Target, a DUF4268 domain-containing protein from Gammaproteobacteria: MNEWIVINKPIDVEADIPLEEQAPIEVKQQYNEFYKNKFVAWRNDQLNLFGCIKNNRSISAKCSEAIILELYEMEPAKGTGYVGLAVKSDIGKTVVIIAHTRHSEKSLTWLKEIQPILAKTFKLQENYEYYGKDA

Starting design, a 78-residue minibinder: MSAADRRDFAADLRSLLRFFERFASDSDDAVRIAVRELRRIIRRYGGPPDLLPVFRRGGGSAAELRRDLEDLIRRVER

Folding the sequences together gives this model.
């Protein structure tokens, strides 16, 4: 394991798939009860993979496909806005979405604080995309 | 449901449609997120958990989700 970090700030990971189904065995063996209610970010260059774990759920992506960690923002107007973190390829294709939540000042601030930590962990370039207000 | 509630419901559905349109052609993750958010929106406004055909099929394509979402918006805004 090249990187294995616990992020002390609360964040909702968009991980709908159980750890046992998605994660490599090396990741499952390192993940134990100490991490149950914590957000874990990891990278393993030998496996060509990186990912996130929270509450025994995981996501992962290939290091070779991932270039950008994009913070995206859609401000609320009439409807609910959204903020999130998307991993993107060099051509802008979405590889995986790490976080997606309703827009709030707290959520936006939170993701702005987490983005550089995850970008360093995953060896990705930071990017920001503003999708405007709800039409 | 009140007229104000209907407007808020439709507005939340349209915001989700915008997210879906920007991301769903690129990513199965975006479709999965949109389905989850759509269920949350429906629950928030008092709808049943199996309101849409896509939920009863146990999943669906991006096109099926978009159609069901657009149909729901029309029904709510009626």

The site spans target strands carrying Y72, Y82, I97, H100 and R102, along with nearby loops carrying K78, T80, T94 and D134. The binder meets it with helices 1 and 2 and the loop between them. All structures and binding effects here are computed estimates that only experiments could confirm. Each mutant is made from, and compared with, the parent, meaning the best design so far.

Is F19T+R32K harmful or helpful?

Result: Very harmful, the prediction suggests. In the parent, binder F19 rests against target Y72, Y82 and H100, while binder R32 has no stable partner. The mutant finds no reliable placement. Losing the aromatic ring is the likelier cause, but the two swaps are not separated.

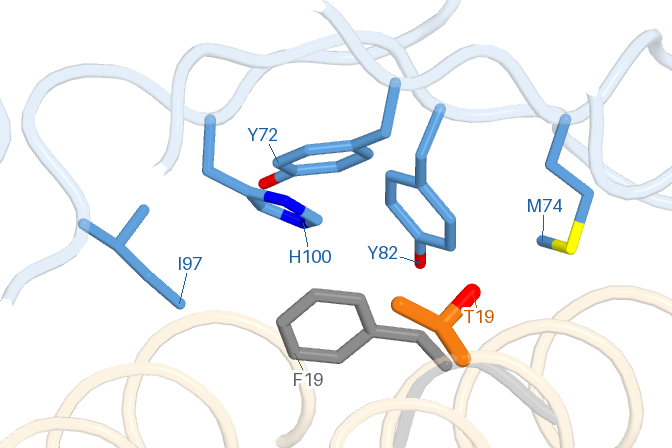
F19T overlaid on the parent's pose, with the old side chain gray, the new one orange, and target Y72, M74, Y82, I97 and H100 blue. Throughout, dashed lines are the polar contacts of just the one model drawn; the description keeps to bonds found in a majority of the models.

Does A30M impair binding to the target?

Result: Yes, predicted binding is severely impaired. Binder A30, in helix 2, grazes target I97, whereas methionine grazes target T94. The binder shifts, its S27 leaving target T94 and its D29 losing a hydrogen bond to the target I97 backbone. There is probably too little room for a long side chain.

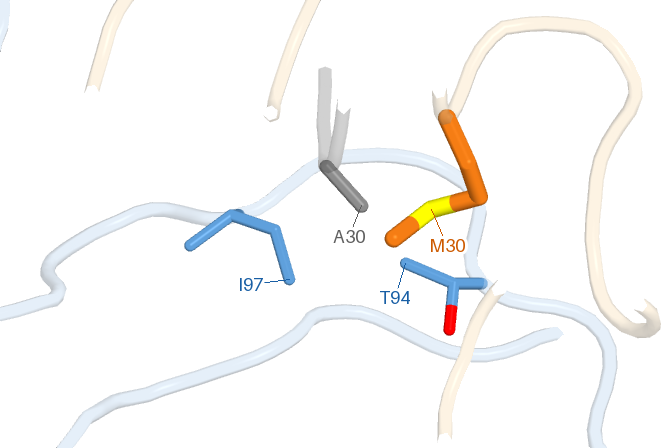
A30M with target T94 and I97.

Is F23S an upgrade over the parent?

Result: No, it is a large predicted downgrade. Binder F23, in helix 1, lies against target Y72 and Y131. With serine, no convincing complex forms, presumably because a small polar group cannot cover that aromatic surface.

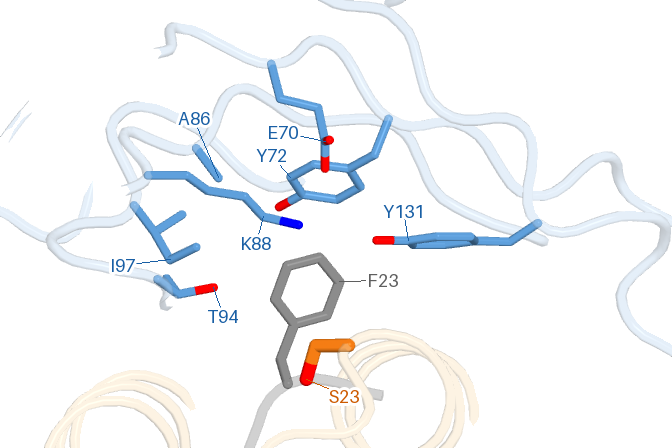
F23S with target E70, Y72, A86, K88, T94, I97 and Y131.

Should F19D+E37D be considered a gain-of-binding mutant?

Result: No, it is predicted to lose binding heavily. Binder F19 and E37 meet target Y82 and H100 from different helices, and the mutant cannot be placed reliably. Burying a charge at 19 and shortening the reach at 37 could both contribute.

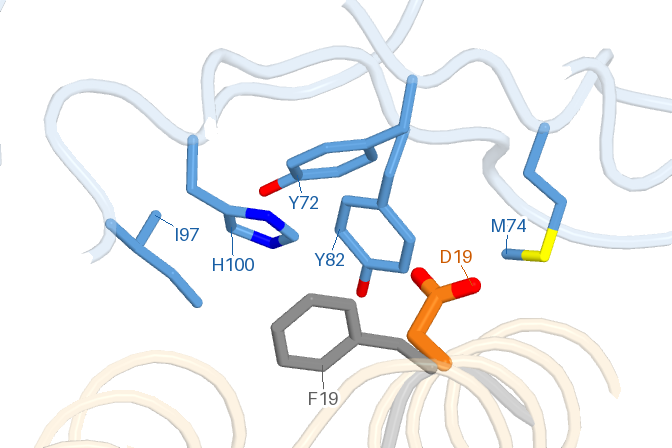
F19D overlaid on the parent's pose, with target Y72, M74, Y82, I97 and H100.

Is S15H harmful or helpful?

Result: Very harmful, as modelled. Binder S15, in helix 1, hydrogen-bonds to target D134 and the target T80 backbone. Histidine leaves the binding mode uncertain, perhaps because its ring cannot fit where the small hydroxyl does.

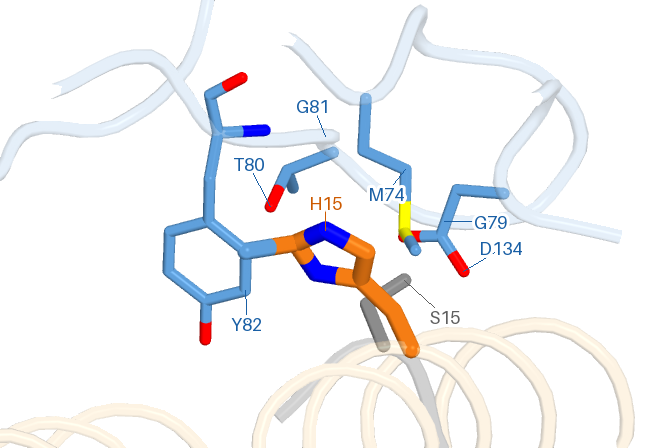
S15H with target M74, G79, T80, G81, Y82 and D134.

Does L16W impair binding?

Result: Yes, computed binding falls sharply. Binder L16, in helix 1, only brushes target Y82, yet tryptophan yields no dependable complex. Its bulk may crowd the interface or disturb the binder's own helices.

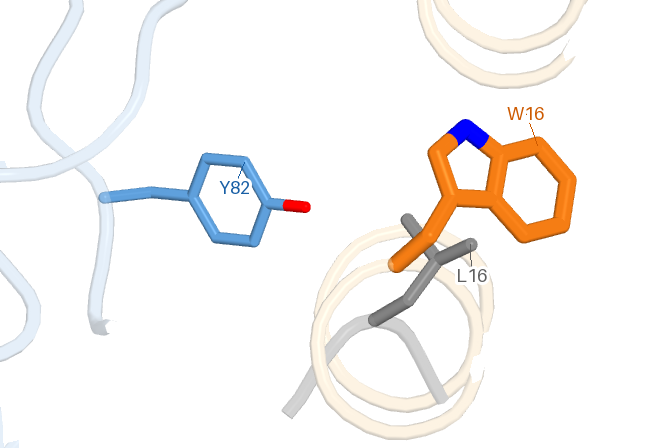
L16W with target Y82.

Is A11T an upgrade over the parent?

Result: No, it is a predicted downgrade. Binder A11, in helix 1, sits against target K78, while threonine meets target G79 instead. Binder D12 gains a salt bridge to target R102 but loses its hydrogen bond to the target T80 backbone. The branched side chain seems to unsettle the fit along this loop.

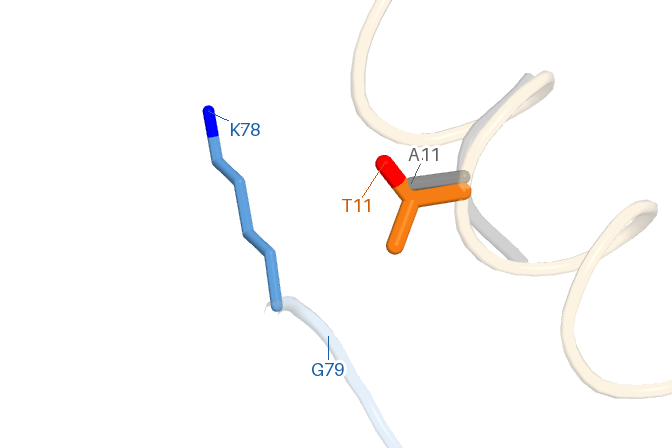
A11T with target K78 and G79.

Should D29A be considered a gain-of-binding mutant?

Result: No, predicted binding is about the same, and the parent stays. Binder D29, in helix 2, hydrogen-bonds to the target I97 backbone. Alanine instead leans on target V96, and binder S27 gains a hydrogen bond to the target T94 backbone, which may offset the loss.

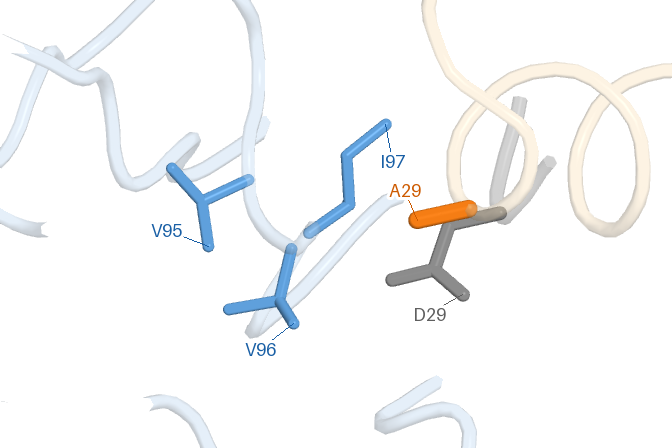
D29A with target V95, V96 and I97.

Is R7E harmful or helpful?

Result: Helpful, by prediction, so R7E joins the parent. Neither residue at this helix 1 position holds a steady target contact. Binder S15 loses its hydrogen bond to target D134, and binder F23 leaves target Y131, so the contacts do not explain the gain. A negative charge may better suit the region around target K78.

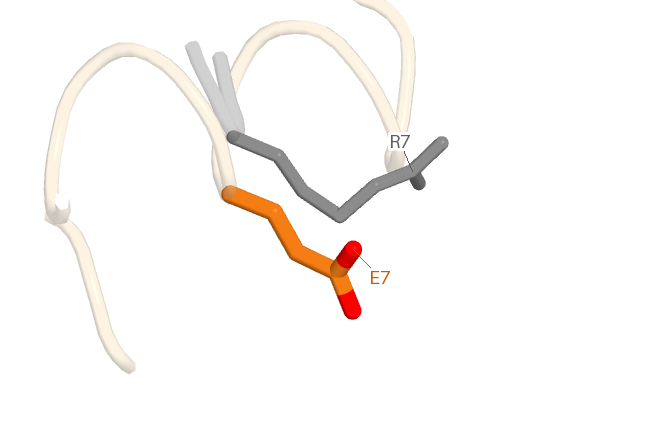
R7E, with no target residue close enough to draw.

Does R18P impair binding?

Result: Yes, binding is expected to suffer greatly. Binder R18 forms a salt bridge with target D134, and the mutant has no trustworthy placement. Proline removes the charge and probably distorts helix 1 as well.

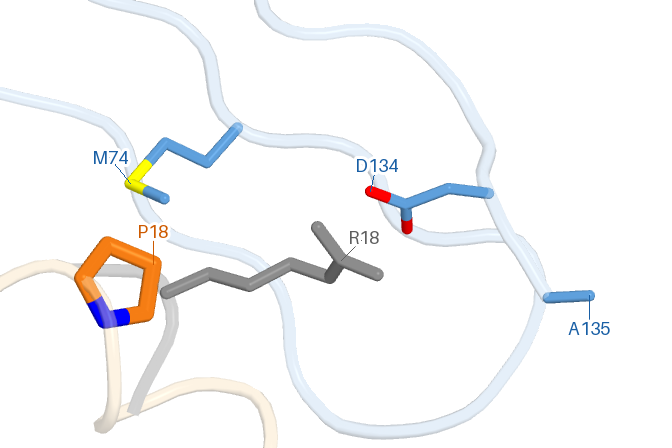
R18P overlaid on the parent's pose, with target M74, D134 and A135.

Is D29N an upgrade over the parent?

Result: Yes, it is a predicted upgrade and is carried forward. Asparagine keeps the contact with target V96 and the hydrogen bond to the target I97 backbone, and now also nestles against I97. Binder F23, D26 and A30 gain contacts with target K88, T94 and I97, respectively. A neutral amide plausibly suits this nonpolar strand better than a charge, while keeping a bond that alanine cannot make.

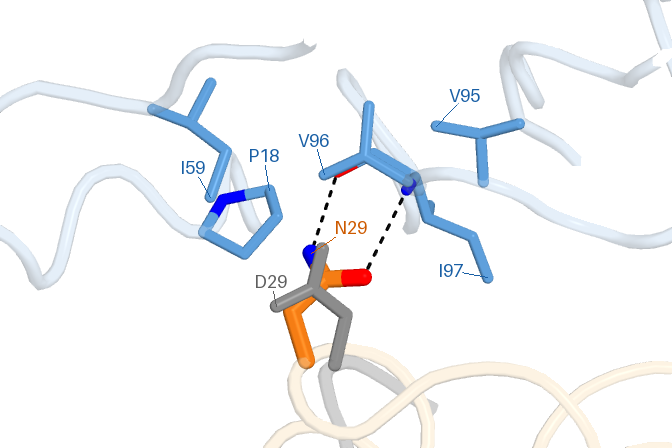
D29N with target P18, I59, V95, V96 and I97.

Should F19R be considered a gain-of-binding mutant?

Result: No, it shows a large computed loss. Binder F19 now lies among target Y72, M74, Y82, I97 and H100. Arginine gives no credible complex, likely because its charge is poorly accommodated in this largely nonpolar patch.

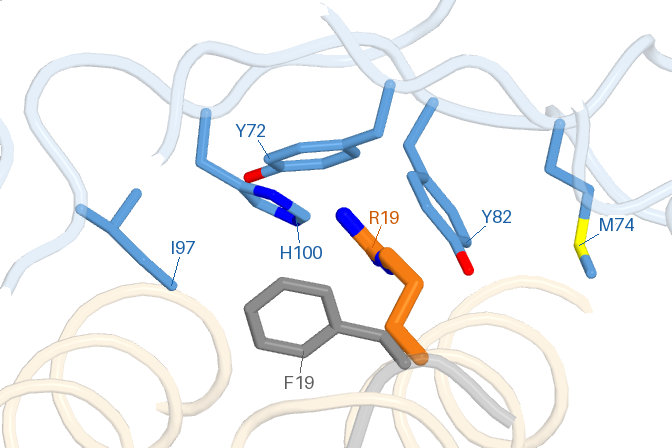
F19R with target Y72, M74, Y82, I97 and H100.

Is F19A harmful or helpful?

Result: Harmful, according to the prediction. Within that same patch, alanine reaches only target Y82. Binder S15 and R18 pick up contacts, but binder F23 loses target A86 and K88, and binder S27 loses target T94. A methyl group appears too small to replace the ring.

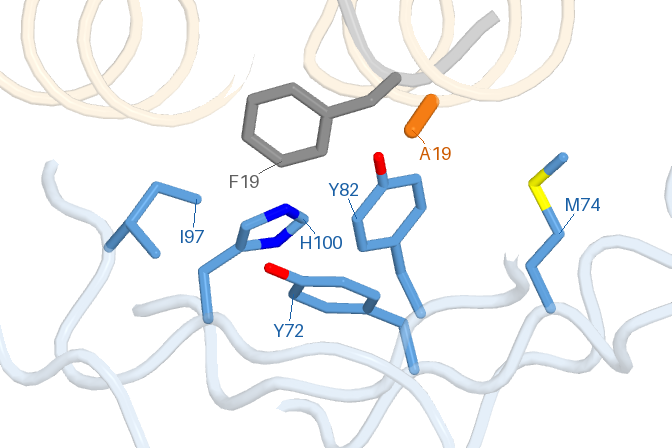
F19A with target Y72, M74, Y82, I97 and H100.

Does I41L+R44E impair binding?

Result: No, it improves predicted binding, and both helix 2 swaps enter the parent. Binder I41 skims target Y82, and leucine skims both Y82 and R102. Binder R44 hardly reaches target T80, whereas E44 forms a salt bridge with target R102, as binder E37 now does too. Charge pairing is a likely explanation, though neither swap is tested alone.

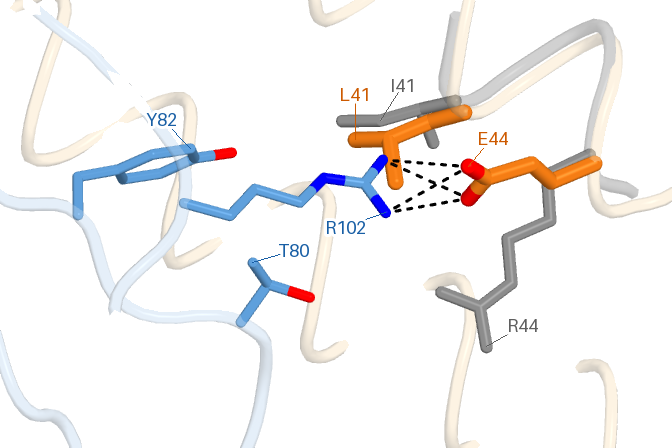
I41L+R44E with target T80, Y82 and R102.

Is F19N an upgrade over the parent?

Result: No, it is a steep downgrade in modelled binding. Binder F19 contacts target Y72, M74 and H100, while asparagine meets target Y82 and hydrogen-bonds to H100. Binder F23 also loses target A86 and T94, and binder D26 loses target K93. The polar bond apparently cannot repay the lost aromatic packing.

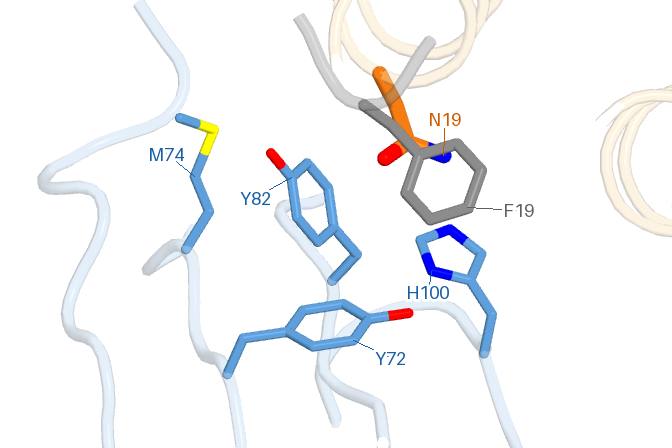
F19N with target Y72, M74, Y82 and H100.

Should S27G+I33P be considered a gain-of-binding mutant?

Result: No, predicted binding drops greatly. Glycine in the binder's loop gives up serine's contact with target T94. In helix 2, proline keeps isoleucine's contacts with target I97 and H100 but loses target P18, and contacts along helix 1 rearrange. A looser loop, a distorted helix or both could be responsible.

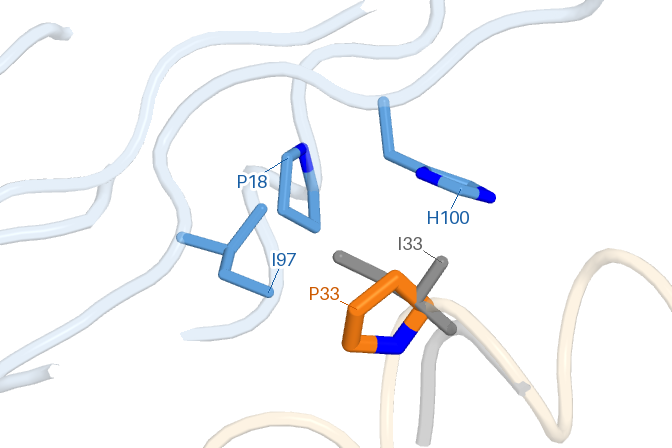
I33P with target P18, I97 and H100.

Is R36H harmful or helpful?

Result: Neither, the prediction suggests, so the parent stays. Binder R36, in helix 2, forms a salt bridge with target E20, while histidine has no lasting partner. That bridge seems to add little, perhaps because it is exposed to water.

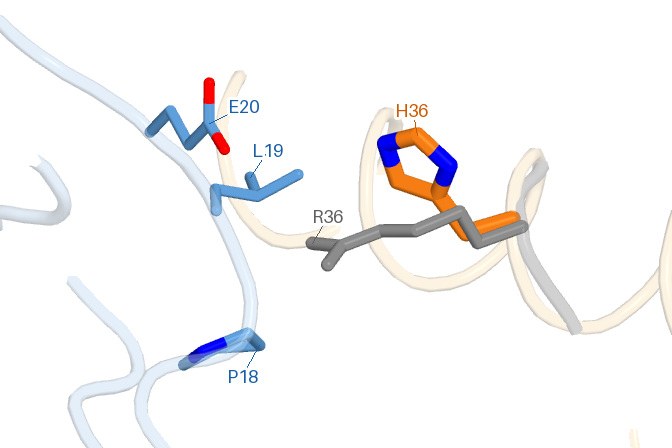
R36H with target P18, L19 and E20.

Does R36N impair binding?

Result: No; predicted binding is left about intact, and the swap is not kept. The salt bridge to target E20 becomes a glancing contact, and binder R40 parts from target R102. Again, the bridge looks dispensable.

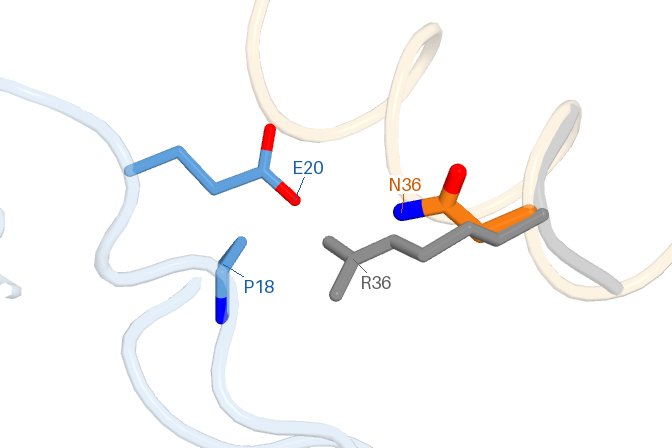
R36N with target P18 and E20.

The best design carries R7E+D29N+I41L+R44E and is predicted to bind far better than the start, with a confidently modelled interface: MSAADREDFAADLRSLLRFFERFASDSDNAVRIAVRELRRLIREYGGPPDLLPVFRRGGGSAAELRRDLEDLIRRVER

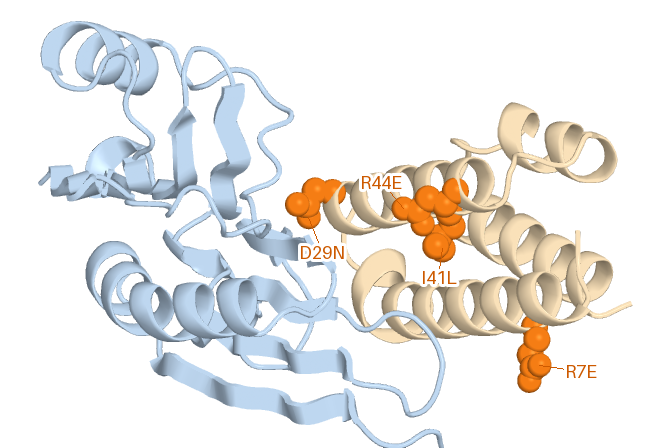
The whole final complex, with the target pale blue, the binder pale orange, and side chains that differ from the start as orange spheres.

Against this target, the predictions favor an aromatic center: binder F19 against target Y72, M74 and H100, and binder F23 against target Y72, A86, K88, T94 and I97. Beside these rings, binder I33 covers target P18, I97 and H100. Small residues are favored at binder positions 11, 15 and 30, with S15 bonding to the target T80 backbone. At binder position 29, the preference is a neutral amide that bonds to the target I97 backbone.

Around that center, the predictions favor complementary charges. In the final model, binder E7 pairs with target K78, binder R18 with target D134, and binder E37 and E44 with target R102, while binder position 36 tolerates histidine or asparagine. They disfavor small, polar or charged replacements for binder F19, serine at 23, added bulk at 11, 15, 16 or 30, and proline within the contacting helices.